# Designing a nanobody against elongation factor 1-beta

The target is elongation factor 1-beta from Methanothrix, or possibly one domain of it. The site is a surface formed mostly by beta strands, together with the end of the chain.

Target sequence: MGDAAVRMKVMPESTDVDLEKLAEDIRKAVPSFARMHAIEQKPIAFGLKALIVVTIMDDKGGRSPDEIEEAVRKLPGVESVEVEEVGLI

The binder is a 118-residue nanobody with three binding loops, CDR1, CDR2 and CDR3.

Starting sequence: QVQLVESGGGLVRPGGSLRLSCAASGSDFYLYIMGWYRQAPGKQRELVARINILDRTNYADSVKGRFTISRDNAKNAVYLQMNSLKPEDTAVYYCNAIYVFRRGENYWGQGTQVTVSS

Predicted structure:
Amino acid sequence: MGDAAVRMKVMPESTDVDLEKLAEDIRKAVPSFARMHAIEQKPIAFGLKALIVVTIMDDKGGRSPDEIEEAVRKLPGVESVEVEEVGLI
Amino acid sequence: QVQLVESGGGLVRPGGSLRLSCAASGSDFYLYIMGWYRQAPGKQRELVARINILDRTNYADSVKGRFTISRDNAKNAVYLQMNSLKPEDTAVYYCNAIYVFRRGENYWGQGTQVTVSS
């Protein structure tokens, strides 16, 4: 069975959002069918940074990256979540 | 983009050991599948060992039990520990990186020579 990596871009609501706190909230919010691989901060513009989140899930397990996206979108301080890429590892 | 520089090659007697290192530069090292390939004169380049982003490893049958691939994401490095070396291990060893989200993005180092001879 192949595993898939899912890369998401999480935009915070503003430069005032505590990105370390948001990263921790994301780690806790990832559904049980997936697992956290990495979170990195990526500068966007004028002090605003996105969180780049990579999770691992079973490619054939019948679950969707959309479920991870929705769980993260509900967190305080999140403006948007976008699945950027899915890759088989 | 990633640039790869191998080191640690040399001349060693049969039964000896060498440790190859590959230093990677560039961003997102943790998202690359890393590998070691080798090419002896007159032969095609062949996979020796590969390690994916979850640290799962694969080895050529000819090196199983003698060679170990490992990675250190904090140092942007991948290693090949080569034990019980044989003359047939003589080759140029190349570090390889494949970006997990774009398997066509395939990067190679310049190679390091390993010679196993009495």

Residues are numbered sequentially along each chain, not by an antibody scheme. Every structure and change in binding here is a prediction, and none is measured. Each round makes one edit to the incumbent, the best binder so far.

## Around the target's Asp3 and Ala5

Problem, round 1. After Arg56 to Glu in CDR2, how does predicted binding compare with the incumbent's?

Solution. It is comparable, and the starting design stays. Arg56 forms a salt bridge with the target's Asp3 but also lies near its like-charged Arg35. Glutamate makes no steady contact. The lost attraction and the relieved repulsion may roughly cancel.

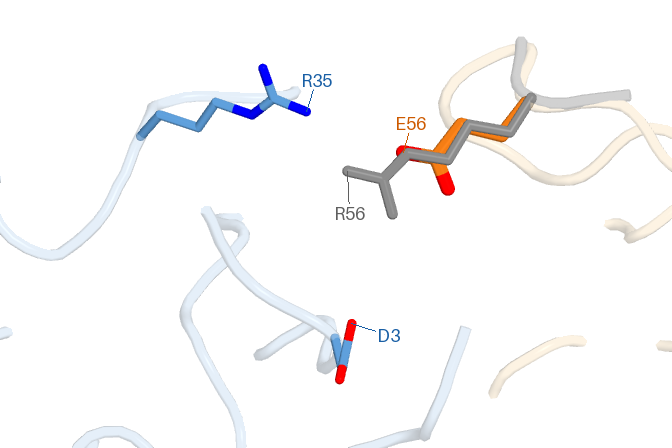
Arg56 to Glu near Asp3 and Arg35, with the old side chain gray, the new one orange and target residues blue. Each close-up shows one of several predicted models, with close polar atoms joined by dashes; the text goes by what most predictions agree on, which may be fewer bonds.

Problem, round 2. Is Phe101 to Leu in CDR3 beneficial, detrimental or neutral?

Solution. Detrimental to predicted binding. Phe101 lies against the target's Ala5, Arg7, Glu85, Val86 and Gly87, whereas the leucine variant has no reliable placement. Leucine is hydrophobic too, but may lack the breadth to cover this patch.

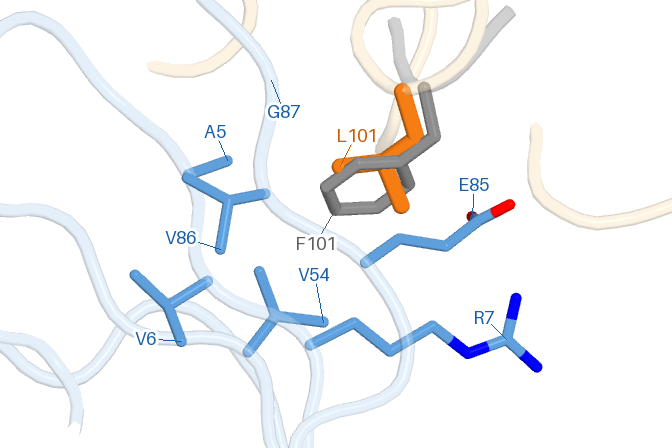
Phe101 to Leu, with target residues including Ala5, Arg7 and Glu85.

Problem, round 3. Does Phe101 to Tyr help, hurt or make no difference?

Solution. It hurts, as modelled. Tyrosine keeps the ring, yet the packing on the same patch gives way to an uncertain pose. Its hydroxyl may lack room or a hydrogen-bond partner.

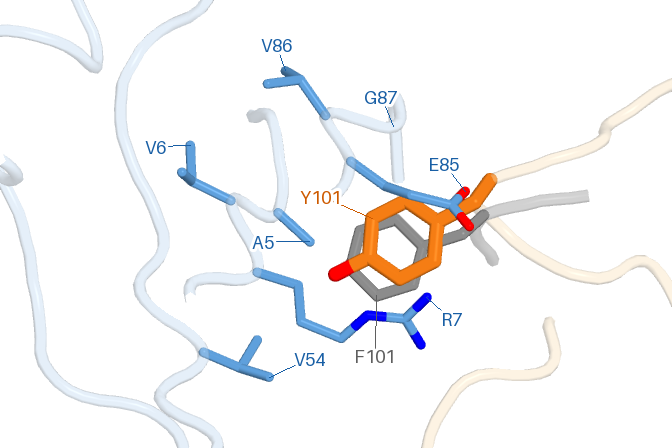
Phe101 to Tyr, with target residues including Ala5, Val86 and Gly87.

## Around the target's Val54 and His37

Problem, round 4. Is Leu31 to Trp in CDR1 worth pursuing?

Solution. No, it is predicted to bind worse. Leu31 rests on the target's Val54, a typical pairing of aliphatic side chains. With tryptophan the binder finds no convincing position, perhaps because the double ring is too bulky.

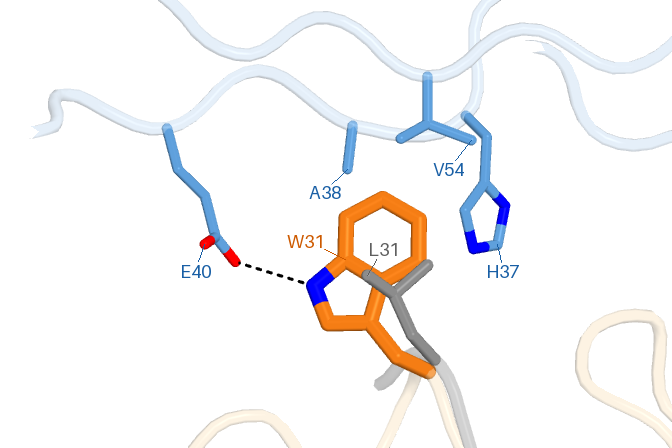
Leu31 to Trp, with the target's His37, Ala38, Glu40 and Val54.

Problem, round 5. Is Ile53 to His in CDR2 harmful or helpful?

Solution. Harmful, by the prediction. Ile53 touches the target's His37 and Ile89, while the histidine variant cannot be placed with confidence. A polar ring is probably a poor substitute for an aliphatic group here.

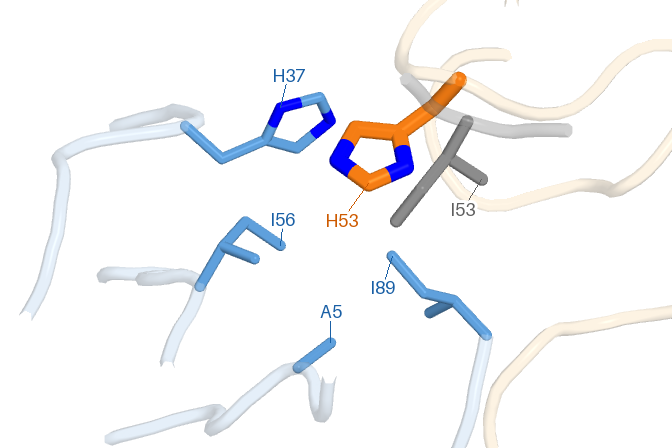
Ile53 to His, laid onto the earlier design's pose, with the target's Ala5, His37, Ile56 and Ile89.

## The CDR3 loop

Problem, round 6. True or false: Arg103 to Lys raises predicted affinity.

Solution. True, and this variant becomes the incumbent. Both side chains are positive, and either residue hydrogen-bonds to the backbone of the target's Leu88. The contacts therefore do not explain the gain.

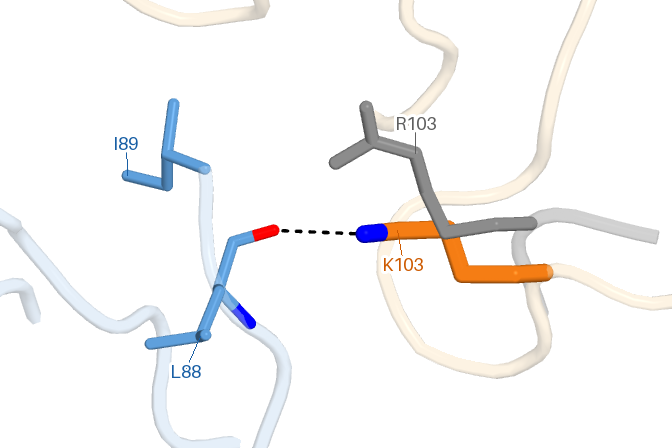
Arg103 to Lys, with the target's Leu88 and Ile89.

Problem, round 7. With Lys103 in place, how does Phe101 to His compare with the incumbent?

Solution. It is predicted to bind far worse. Phe101 covers its earlier patch and now the target's Val6 too, but histidine leaves the pose unresolved. A smaller, more polar ring probably packs less well and costs more to strip of water.

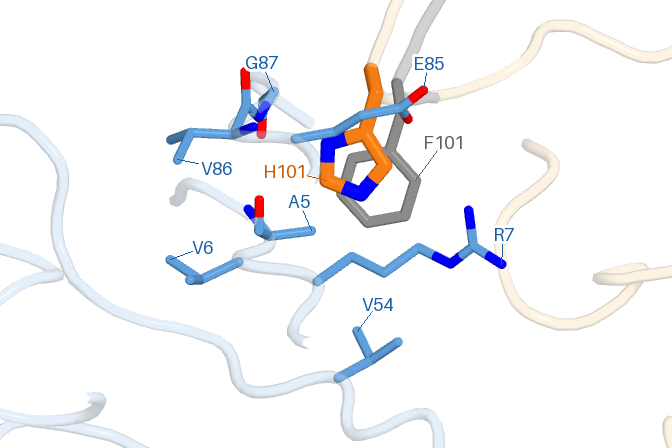
Phe101 to His, with target residues including Ala5, Val6 and Arg7.

Problem, round 8. Which label fits Tyr99 to Leu in CDR3: beneficial, detrimental or neutral?

Solution. Detrimental, as computed. Tyr99 hydrogen-bonds to the target's Arg7, and the leucine variant has no dependable pose. Leucine removes both hydroxyl and ring, so the cause could be the lost bond or weaker support for the loop.

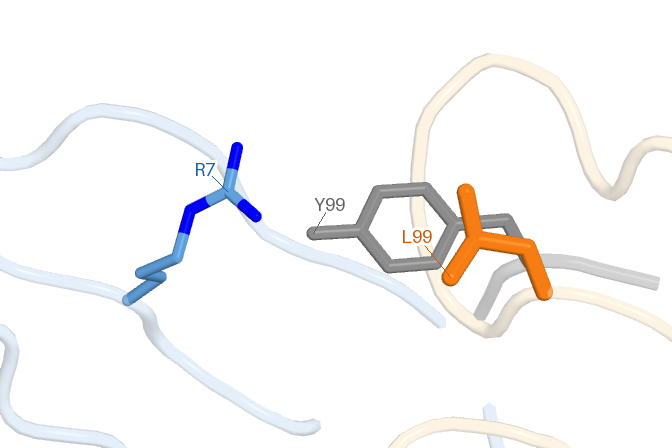
Tyr99 to Leu, with the target's Arg7.

Problem, round 9. Rate Phe101 to Tyr alongside Lys103: does it help, hurt or change nothing?

Solution. It hurts predicted binding greatly. Phenylalanine's packing across the target's strands again gives way to an uncertain placement. Lys103 does not appear to make the hydroxyl any easier to accommodate.

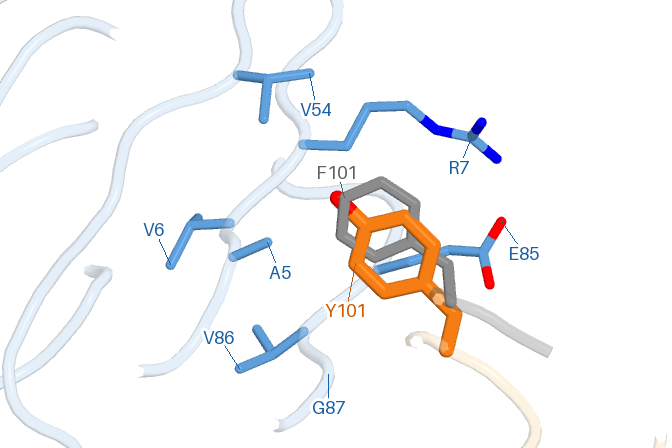
Phe101 to Tyr, with target residues including Arg7, Glu85 and Val86.

## Around the target's Ile89 and Ala5

Problem, round 10. Is Ile53 to Leu in CDR2 worth pursuing?

Solution. Yes, it is predicted to bind better and joins Lys103 in the incumbent. Before this edit, Ile53 touches only the target's Ile89; leucine reaches its His37 and Ile56 as well. The binder's Tyr30 also gains a backbone hydrogen bond to the target's His37, while binder residues Ile33 and Leu54 meet the target's Ile89 and Asp3, respectively. Unlike histidine, leucine keeps the position nonpolar, and branching farther from the backbone may let the loops sit closer.

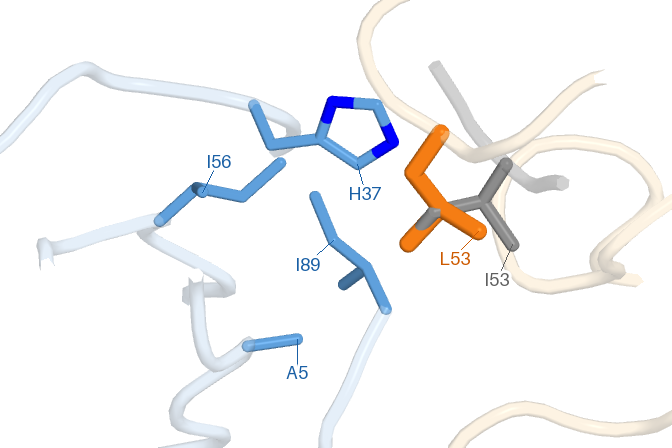
Ile53 to Leu, with the target's Ala5, His37, Ile56 and Ile89.

Problem, round 11. With Leu53 present, is Phe101 to Leu harmful or helpful?

Solution. Very harmful, the prediction suggests. Phe101 still spans the target's Ala5 to Arg7 and Glu85 to Gly87, and leucine yields no trustworthy pose. The added CDR2 packing apparently cannot compensate for the missing ring.

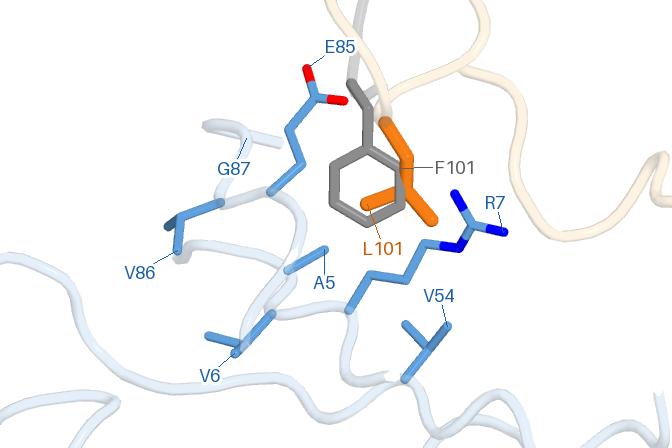
Phe101 to Leu, with target residues including Ala5, Val6 and Gly87.

Problem, round 12. True or false: Val100 to Leu in CDR3 boosts predicted affinity.

Solution. False; it falls sharply. Val100 touches the target's Ala5 and Ile89, but leucine keeps only Ile89. The binder's Tyr99 gains a hydrogen bond to the target's Glu85. However, the binder's Tyr30 and Leu53 lose their holds on the target's His37, and its Ile33 leaves the target's Ile89. The longer side chain may push the binder out of position.

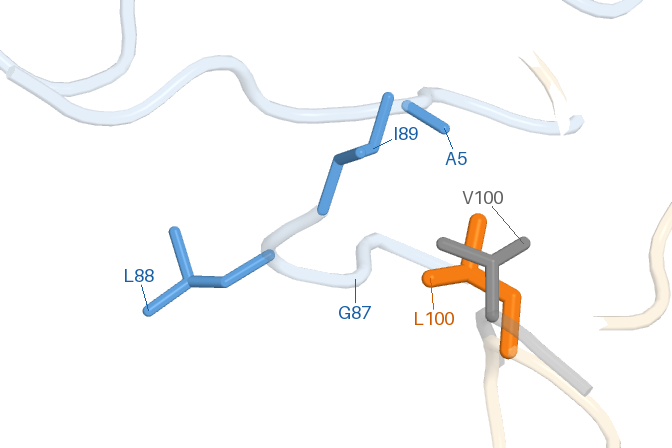
Val100 to Leu, with the target's Ala5, Gly87, Leu88 and Ile89.

Problem, round 13. Following Phe101 to Asn, how does the binder compare with the incumbent?

Solution. Its predicted binding is far worse. The ring's broad contact with the target's strands is replaced by no clear pose. A small polar amide probably offers too little nonpolar surface.

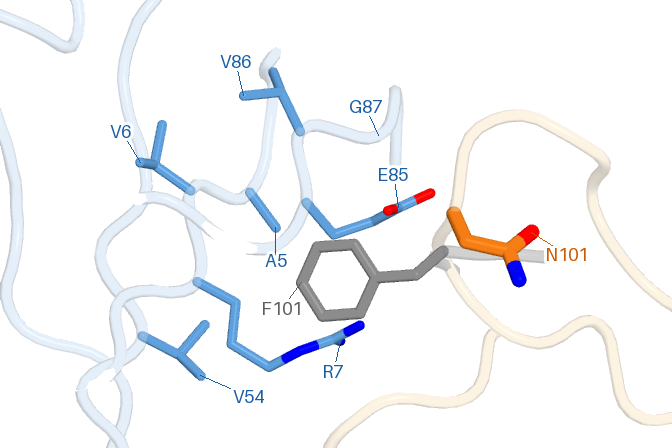
Phe101 to Asn, with target residues including Ala5, Arg7 and Val86.

Problem, round 14. Alongside Leu53 and Lys103, is Phe101 to Tyr beneficial, detrimental or neutral?

Solution. Strongly detrimental, as modelled. This time tyrosine has a defined pose, covering phenylalanine's patch except for the target's Val6. The binder's Leu53 also loses the target's Ile56. The hydroxyl may disturb a close fit, though these modest changes only partly explain so large a drop.

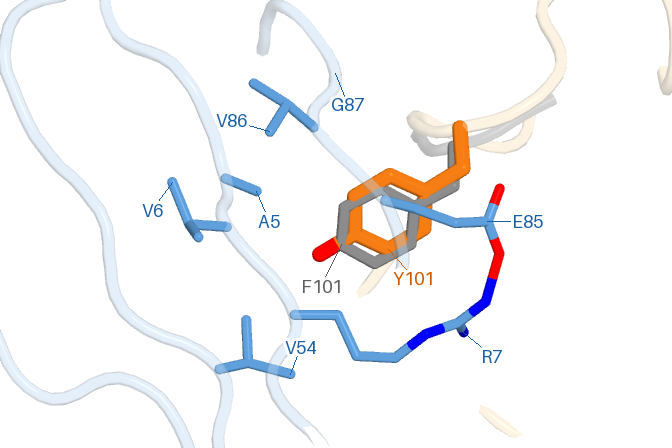
Phe101 to Tyr, with target residues including Val6, Arg7 and Glu85.

## Around the target's His37, Ile89 and Glu85

Problem, round 15. Does Tyr30 to Asn in CDR1 help, hurt or make no difference?

Solution. It helps predicted binding, and Asn30 enters the incumbent. Tyr30 lies against the target's Ala38 and Glu40, hydrogen-bonds to that glutamate, and makes a backbone hydrogen bond to the target's His37. Asparagine keeps only the backbone bond, while the binder's Phe101 gains contact with the target's Val54. Less bulk here may let the central ring settle better.

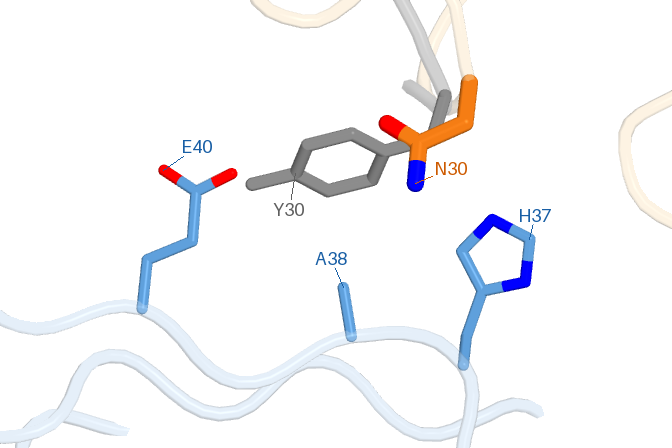
Tyr30 to Asn, with the target's His37, Ala38 and Glu40.

Problem, round 16. Is Asn52 to Tyr in CDR2 worth pursuing?

Solution. No, it is expected to bind far worse. Asn52 sits against the target's Ile89, and the tyrosine variant has no credible placement. Several binder side chains already surround that isoleucine, so a large ring may not fit.

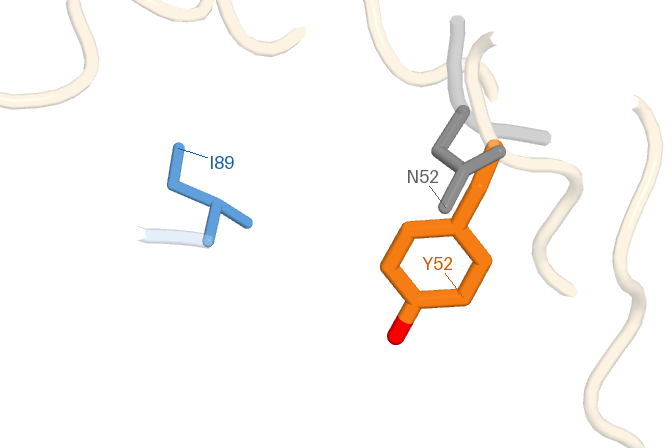
Asn52 to Tyr, with the target's Ile89.

Problem, round 17. Is Arg102 to Ile in CDR3 harmful or helpful?

Solution. Harmful, by the prediction, so the incumbent stays. Arg102 forms a salt bridge with the target's Glu85 despite lying near its Arg7. Isoleucine only grazes Glu85. The binder's Val100 also loses the target's Ala5 and Gly87, and its Lys103 loses the bond to the target's Leu88 backbone. The salt bridge may steady the loop enough to outweigh the nearby repulsion.

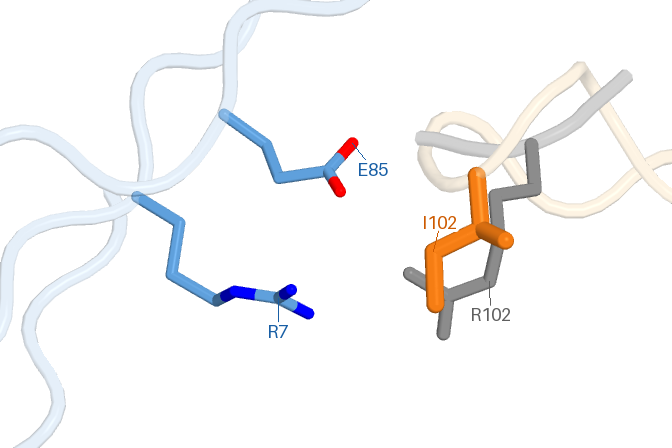
Arg102 to Ile, with the target's Arg7 and Glu85.

## The whole interface

The best design carries Arg103 to Lys, Ile53 to Leu and Tyr30 to Asn. It is predicted to bind far better than the start, with moderate confidence in the modelled interface.

Final sequence: QVQLVESGGGLVRPGGSLRLSCAASGSDFNLYIMGWYRQAPGKQRELVARINLLDRTNYADSVKGRFTISRDNAKNAVYLQMNSLKPEDTAVYYCNAIYVFRKGENYWGQGTQVTVSS

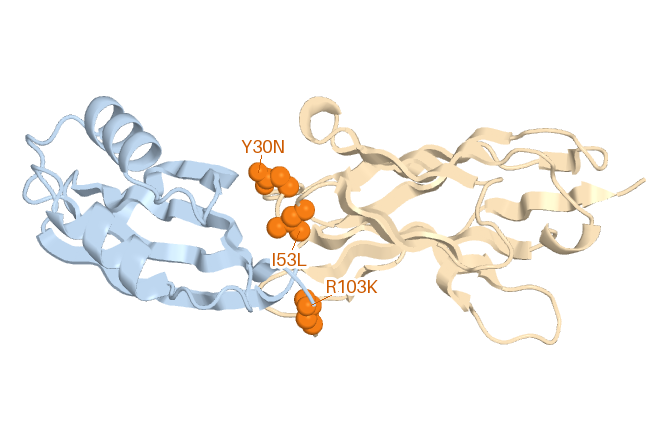
The final complex, with the target pale blue, the binder pale orange and side chains that differ from the start as orange spheres.

The predictions favor a broad, nonpolar ring at binder position 101, over the target's Ala5, Val6, Arg7, Val54, Glu85 and Val86. Phenylalanine outperforms leucine, histidine, asparagine and even tyrosine there.

They also favor close packing around the target's Ile89, supplied by the binder's Ile33, Asn52, Leu53, Leu54 and Val100. Position 53 prefers leucine to isoleucine or histidine. Nearby, the binder's Leu31 covers the target's Val54, and a compact Asn30 keeps the backbone bond to the target's His37. Extra bulk fares poorly as tryptophan at 31, tyrosine at 52 or leucine at 100.

In CDR3, the predictions favor Arg102 opposite the target's Glu85 and Lys103 at the target's Leu88 backbone. Tyrosine is preferred at 99, although its bond to the target's Arg7 is not among the final contacts. Charge at binder position 56 seems to matter little. The edits to avoid are those that alter the ring at 101, crowd the close packing, or trade Tyr99 or Arg102 for an aliphatic side chain.